# Shaping a minibinder against an Rrf2 family regulator

The surface this binder covers is a largely hydrophobic patch of helices, bordered by strands, loops and charged side chains. It belongs to an Rrf2 family transcriptional regulator from a Candidatus Methanomethylophilaceae archaeon.

Target sequence, possibly a single domain: MLVSTKGRYALRMMLQLAESNDGPVRIRDVADAQGISAKYLEQIMIVLKGAGFVESIRGPKGGYCLSEPADKITVGSIIRAMEGELSINCVRTNGSSCPHSKGCKTLRLWTMVDDAVCGIIDKITLNDMAEWEGSSKVLMSDSL

Starting 80-residue binder: PSPRIRRLLRWLRRGLRFLRFVLRRMRRRGGGGRYYYEYSFSFDDDGDYYYNFDNFSDDELLTMARNIISTNIRRIAAAQ

Here is the predicted structure of the unmutated complex.
């Protein structure tokens, strides 16, 4: 199960908002800090705003902040907002929506993989990530 | 409903307004006339923060709308 560039950037931007102590964060400051084009980041922010994860603050000192506490926002919810459904239809519907599959053995495999991935991303919150020791560790890229 | 569910329902309604905006744009651009409709939209009820969609394709906007709505629906279901 692959997370696109959009999903990765959304997660980094949301984490930046969760870690900010200086009030609203301007989209230009996120773009500069992350090395992301303003257009691409605007696309991401529109979806995050519409999904209710961020709030826009008006005025010259405005910007974006989280609209819910960081411990109520799961990694999985952010990724799904960017990517749509992560599970294949057969896995999500237990085979009932698959036109060619009855008792499909590969459905069992993909169900196990899907459960493992969702079990991780739906349990980890932005607050959990904000409390991690950052920098030199890449251990969080391991899949289970 | 709980205060969290009431909040999520507000965001679902805002997402549906966005979908309606996208569908309205698609109908106008599909018609015989070449009139450009309003390219901006606000999620906020008072309309003070607007997004401009001049550089977005109809497919990009429809994908955004679907993701917004499905995310809000999932969050409501999870809050049950």
């Amino acid at each position: 199960m692959l997370v696109s560039t959009k999903g990765r950037y959304a997660l980094r931007m949301m984490l930046q908002l969760a870690e900010s102590n200086d009030g609203p964060v301007r989209i230009r400051d996120v773009a500069d800090a992350q090395g992301i084009s303003a257009k691409y980041l605007e696309q991401i922010m529109i979806v995050l705003k519409g999904a209710g994860f961020v709030e826009s603050i008006r005025g010259p000192k405005g910007g974006y902040c989280l609209s819910e506490p960081a411990d109520k926002i799961t990694v999985g919810s952010i990724i799904r907002a960017m990517e749509g459904e992560l599970s294949i239809n057969c896995v999500r519907t237990n085979g009932s929506s698959c036109p060619h599959s009855k008792g499909c053995k590969t459905l069992r495999l993909w169900t196990m993989v899907d459960d493992a991935v969702c079990g991780i991303i739906d349990k980890i919150t932005l607050n959990d990530m904000a409390e991690w020791e950052g920098s030199s560790k890449v251990l969080m890229s391991d899949s289970l | 409903p709980s205060p969290r569910i009431r909040r999520l329902l507000r965001w679902l309604r805002r997402g549906l307004r966005f979908l309606r905006f996208v569908l309205r744009r698609m109908r106008r651009r599909g018609g015989g006339g070449r009139y450009y409709y309003e390219y901006s939209f606000s999620f906020d009820d008072d309309g003070d923060y607007y997004y401009n969609f001049d550089n977005f394709s109809d497919d990009e906007l429809l994908t955004m709308a679907r993701n917004i709505i499905s995310t809000n629906i999932r969050r409501i279901a999870a809050a049950q």

The binder meets this surface with two helices and the long loop between them. All structures and binding outcomes here are computed, not measured. Each variant makes changes to the parent, the best binder so far, and replaces it only by coming out ahead. Residues belong to the binder unless marked as the target's.

## The long loop and its flanking helices

Problem: What happens when Y51E in the loop joins R75K in helix 2?

Solution: Predicted binding is weaker. Tyr51 lies against target Ile46 and Lys49 and hydrogen-bonds to target Tyr64, while Arg75 pairs with target Glu68. Losing the ring may be costly, but the variant cannot be placed reliably, and either change could be responsible.

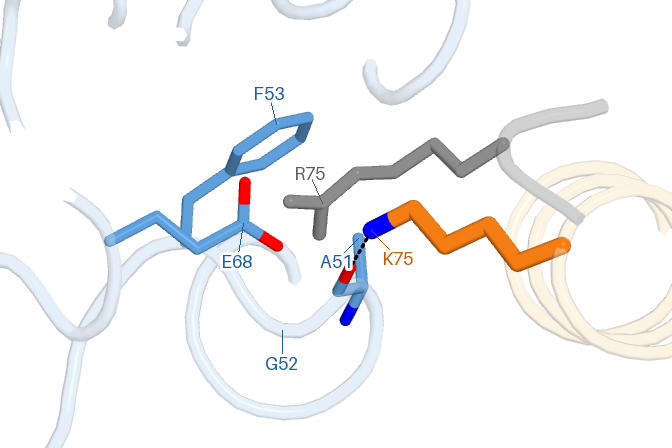
R75K near target Ala51, Phe53 and Glu68, with the old side chain gray, the new one orange and target residues blue. Here and below, any dashes link polar atoms that lie close in one sampled model; the discussion ignores those that don't recur across predictions.

Problem: How does the loop change Y49D fare?

Solution: It is predicted to be neutral. Aspartate gives up tyrosine's packing against target Ser56. Elsewhere, new salt bridges from Arg14 and Asp48 may offset the hydrogen bonds that Arg7 loses.

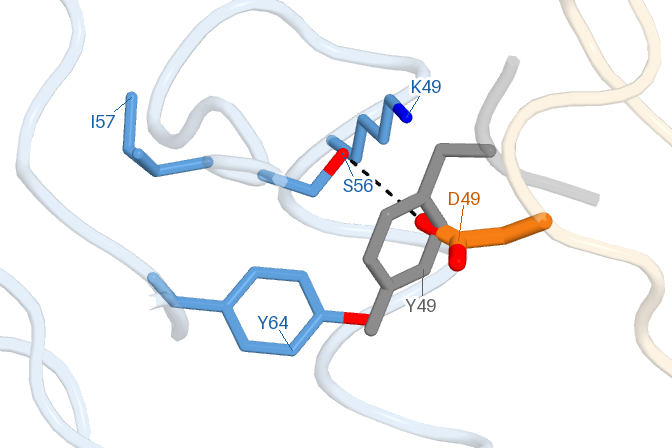
Y49D beside target Lys49, Ser56 and Tyr64.

Problem: What follows from F43A in the loop with R75M in helix 2?

Solution: The pair is expected to reduce affinity greatly, and its docking is uncertain. Alanine cannot cover target Ile46, Lys49 and Gly50 as Phe43 does, and methionine cannot keep the salt bridge to target Glu68. Both losses may matter.

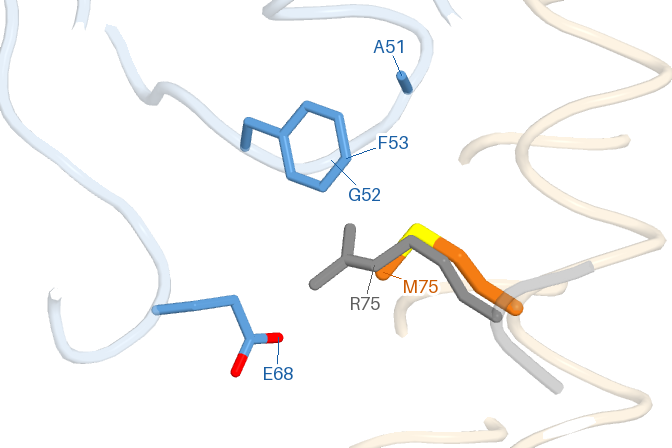
R75M near target Ala51, Phe53 and Glu68.

Problem: What does F56W do in the loop?

Solution: It comes out far behind in the prediction. Phe56 rests on target Gln43, where the larger indole may not fit, though there is no dependable model of the variant to confirm this.

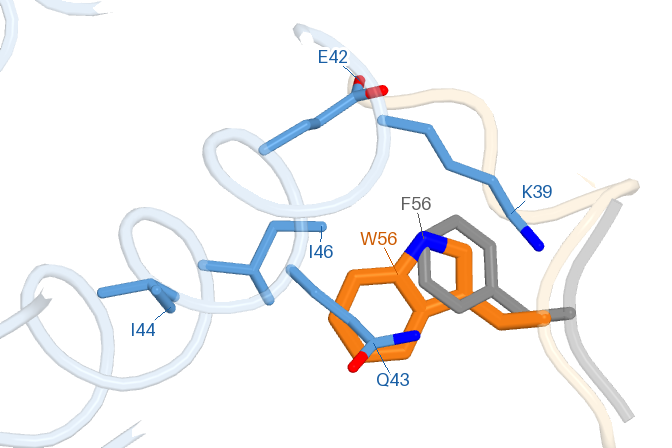
F56W laid onto the parent's pose, near target Lys39, Glu42 and Gln43.

Problem: How do R7N in helix 1 and N67V and I68W in helix 2 combine?

Solution: Predicted binding is much weaker, with no clear binding mode. In the parent, Arg7 engages target Ser67 and Glu68, Asn67 bonds to the target backbone, and Ile68 sits against target Val47 and Gly50. Lost polar bonds and crowding are both plausible causes.

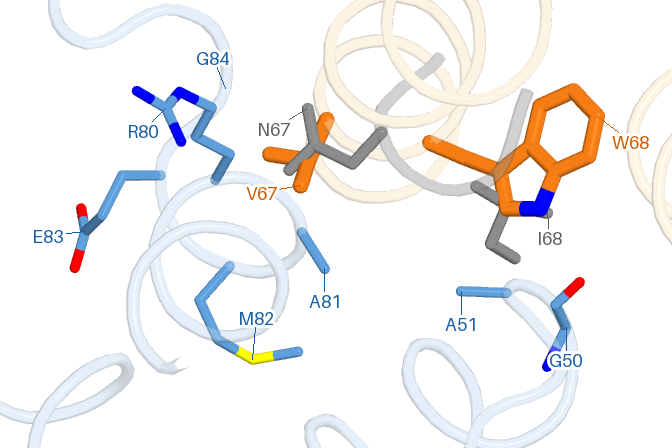
N67V and I68W laid onto the parent's pose, near target Gly50, Ala81 and Met82.

Problem: What is the effect of D48S in the loop?

Solution: It is predicted to be beneficial and is carried forward. Both aspartate and serine only graze target Arg58, so the contacts do not explain the gain.

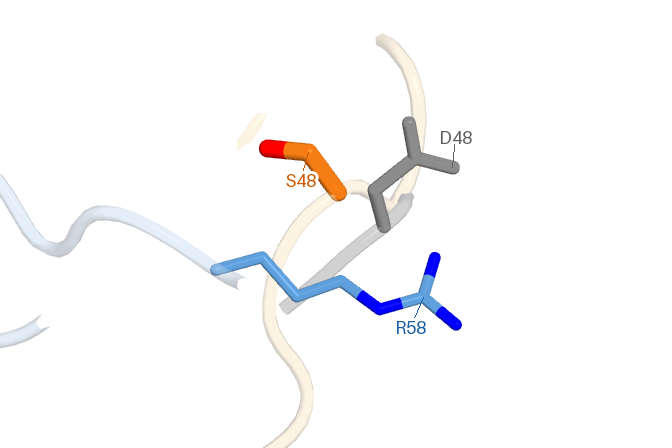
D48S beside target Arg58.

## Around target Gly50 and the neighbouring rim

Problem: With Ser48 in place, what do W11R in helix 1 and Y49D in the loop do?

Solution: Together they are predicted to be strongly deleterious. Trp11 covers target Lys49, Gly50 and Gly52; arginine keeps only the last and pairs with target Glu68. Asp49 trades packing along target Ser56 to Arg58 for a salt bridge and a hydrogen bond. The polar gains apparently fail to repay the lost packing.

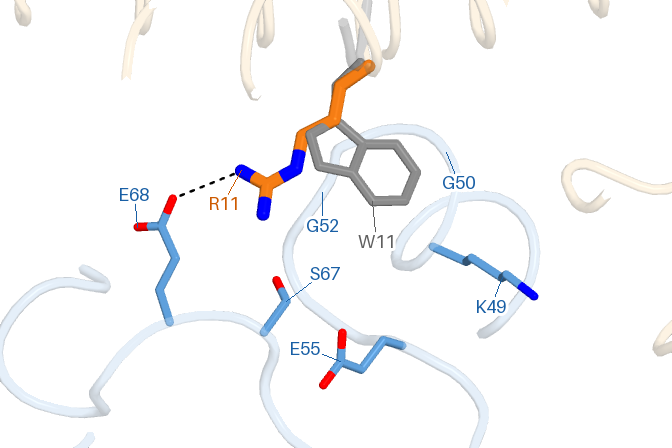
W11R near target Lys49, Gly50, Gly52 and Glu68.

Problem: What does W11R do alone?

Solution: It comes out behind in the prediction, though by less. Arg11 makes the same exchange, and in both variants Arg7 loses its hydrogen bonds to target Gly52 and Ser67. The comparison suggests that Y49D, neutral earlier, adds a penalty in this setting.

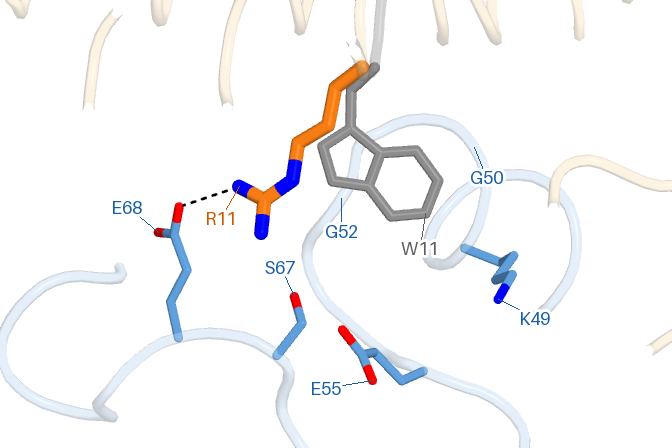
W11R beside target Gly52, Ser67 and Glu68.

Problem: How does R4N in helix 1 fare with F43V and F56Y in the loop?

Solution: Predicted binding is far weaker. Asn4 loses the salt bridge to target Glu68, and Val43 no longer reaches the patch around target Ile46. Tyr56 gains a hydrogen bond to target Glu42, but the individual effects cannot be separated.

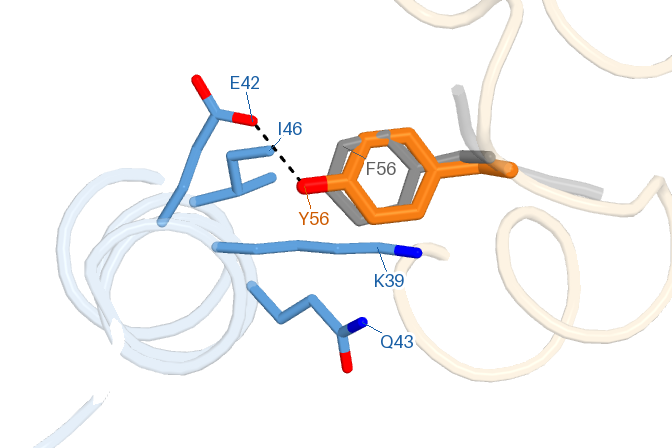
F56Y near target Lys39, Glu42 and Gln43.

Problem: What comes of I68Y in helix 2?

Solution: It is expected to reduce affinity. Tyrosine keeps the packing on target Val47 and Gly50, reaches target Ala51 and bonds to the backbone of target Ile46, yet Arg7 loses contacts. A bulky ring here may shift the binder at helix 1's expense.

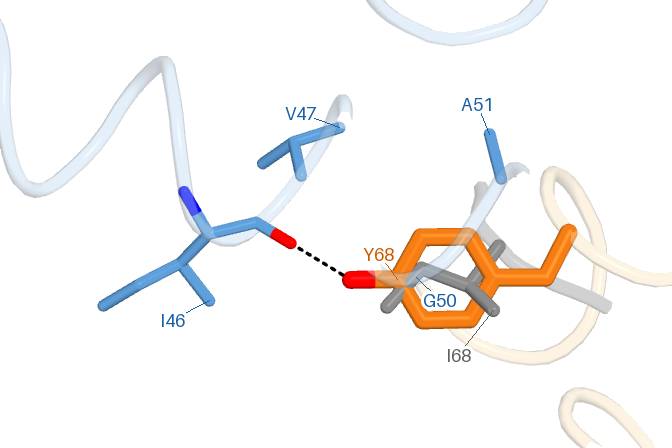
I68Y against target Ile46, Val47, Gly50 and Ala51.

Problem: What about G15A in helix 1 with N72L in helix 2?

Solution: Predicted binding is stronger, and both changes enter the parent. Leu72 gives up a hydrogen bond to the backbone of target Gly50 but stays against target Ala51, while Ala15 just brushes target Gly50. Leucine may suit this nonpolar spot, and both new residues generally favor helices, but neither is tested alone.

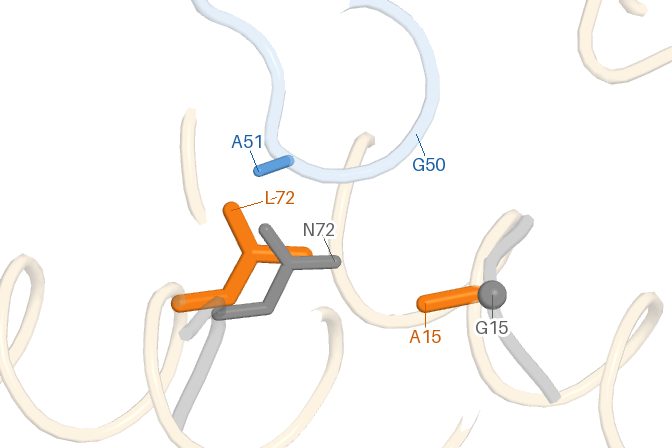
N72L and G15A beside target Gly50 and Ala51.

## Helix 2 and the loop near target Ile46

Problem: How does the helix 2 combination T71V, R74Y and R75K perform?

Solution: It is predicted to be deleterious. Tyr74 removes a positive charge near target Arg80 but forfeits a salt bridge to target Glu85. Val71 shifts some packing from target Ala51 to target Arg80, and Lys75 keeps its salt bridge while losing the bond to target Gly52. No single change can be blamed.

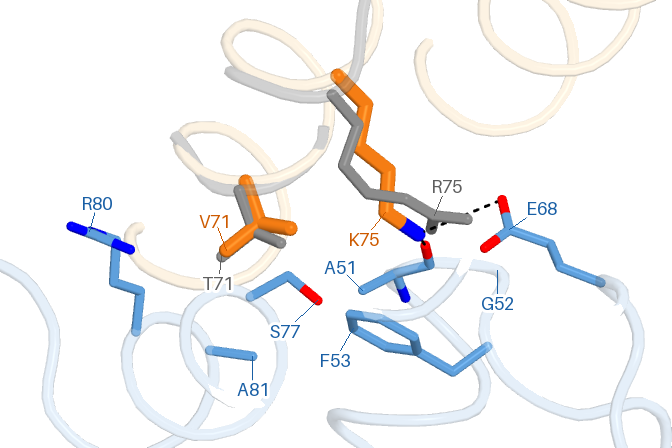
T71V and R75K near target Phe53, Glu68 and Ala81.

Problem: What does F53L do in the loop?

Solution: It is expected to enhance affinity and is kept. Leucine touches target Ile46 less than phenylalanine does, but the Asn52 backbone now bonds to target Glu42 and Met64 settles against target Gln43. The smaller side chain may let its neighbours seat better.

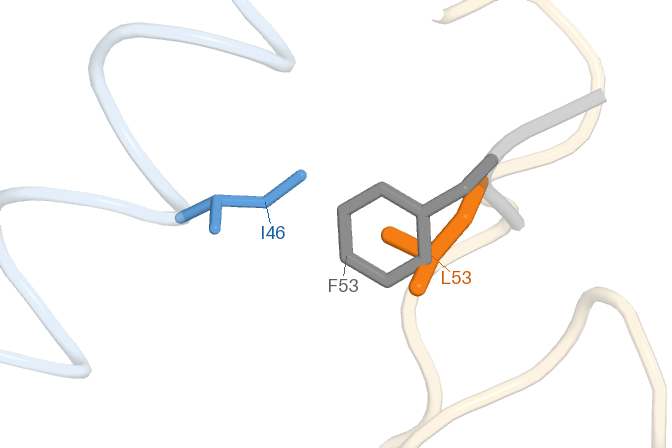
F53L beside target Ile46.

Problem: What happens with N67W in helix 2?

Solution: Predicted binding is much weaker. Asn67 only skims target Arg80 through Gly84. Tryptophan may be too large for that space, although its placement is too uncertain to tell.

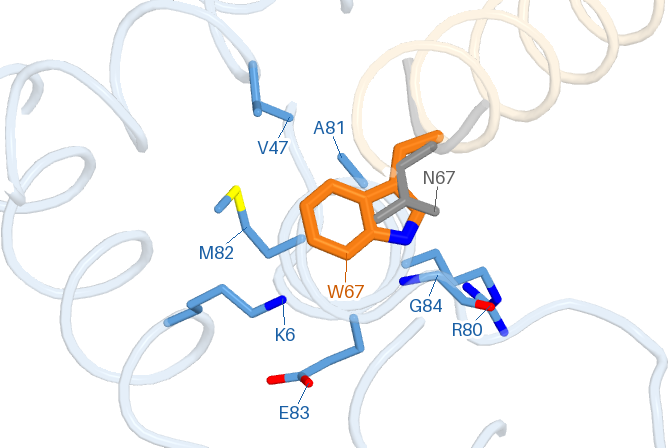
N67W near target Arg80 through Gly84.

Problem: How do Y51L in the loop and I68Y in helix 2 fare together?

Solution: They fall far behind in the prediction, without a trustworthy docked structure. Leucine lacks the ring that covers target Met45, Ile46 and Lys49 and the hydroxyl that bonds to target Tyr64. This probably compounds the cost of I68Y, seen alone in an earlier parent.

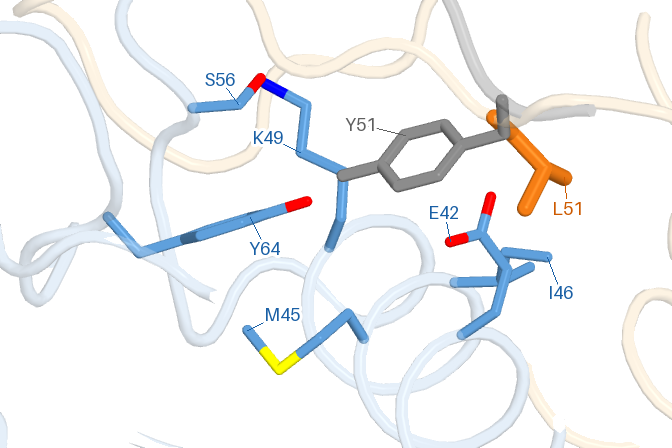
Y51L laid onto the parent's pose, near target Met45, Ile46, Lys49 and Tyr64.

## The polar edges

Problem: On this parent, what do W11R in helix 1 and F56Y in the loop do?

Solution: Predicted binding is about unchanged. Trp11, now resting on target Gly52, Ser67 and Glu68, gives way to an arginine that pairs with target Glu55. Tyr56 adds hydrogen bonds to target Lys39, Glu42 and Gln43. Tyrosine may compensate, or arginine may cost less in this arrangement; neither is kept.

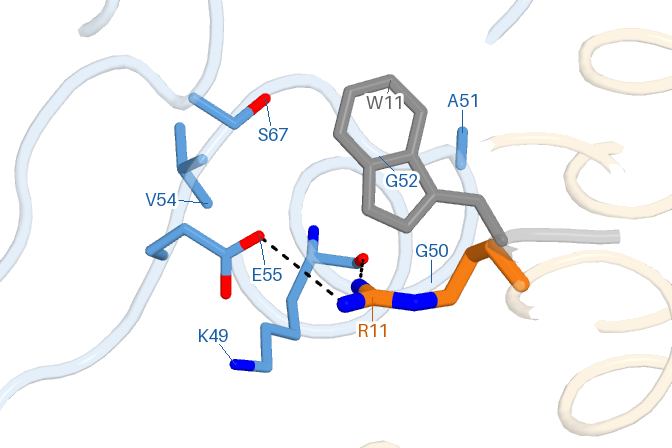
W11R near target Lys49, Gly50 and Glu55.

Problem: What results from the loop changes S48Y, Y49D and D54A?

Solution: The variant comes out ahead in the prediction and becomes the parent. Tyr48 lies against target Ser56 and Arg58, where serine made little contact. Asp49 exchanges packing for a salt bridge to target Lys49 and hydrogen bonds to target Ser56 and Tyr64. Position 54 has no lasting contact either way. Tyr48 may replace the ring lost next door, though no variant isolates this.

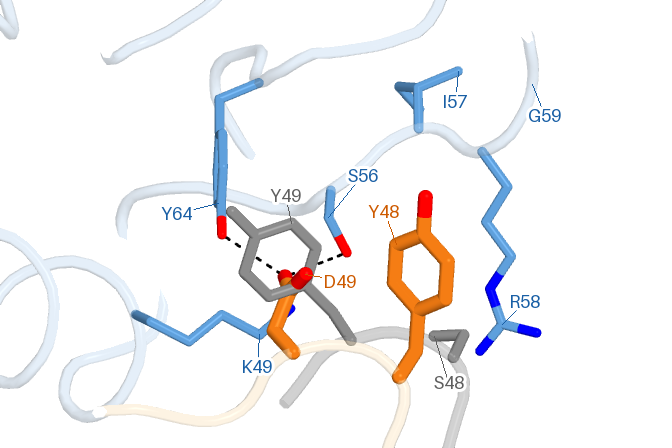
Y49D and S48Y near target Lys49, Ser56, Arg58 and Tyr64.

## The whole interface

This last variant is the best overall, with far stronger predicted binding than the start and a confidently modelled interface. Relative to the start, it carries G15A, D48Y, Y49D, F53L, D54A and N72L.

Final sequence: PSPRIRRLLRWLRRALRFLRFVLRRMRRRGGGGRYYYEYSFSFDDDGYDYYNLANFSDDELLTMARNIISTLIRRIAAAQ

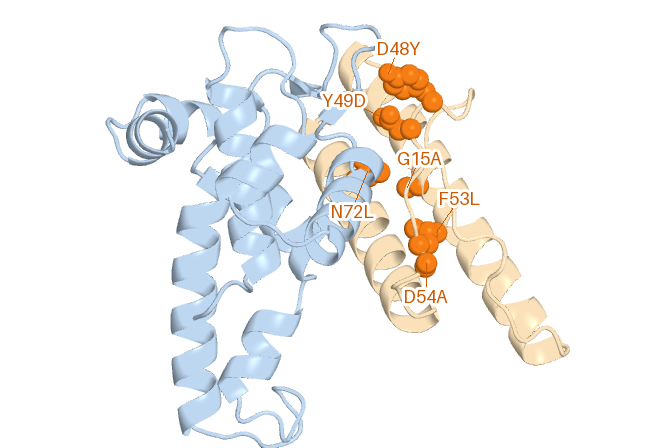
The final complex, with the target pale blue, the binder pale orange and side chains that differ from the start as orange spheres.

The predictions favor a hydrophobic cover over target Ile46 to Gly52: tryptophan at 11, isoleucine at 68 and, judging only from combined changes, aromatic rings at 43 and 51, alanine at 15 and leucine at 72. Leucine is preferred to phenylalanine at 53. At the rim, the favored design sets Arg4, Arg7 and Arg75 against target Glu68, and loop aspartates against target Lys49 and Arg58, with Asp49 accompanied by Tyr48.

They disfavor tryptophan at 56 or 67, large rings at 68, and giving up aromatic packing merely to gain a salt bridge.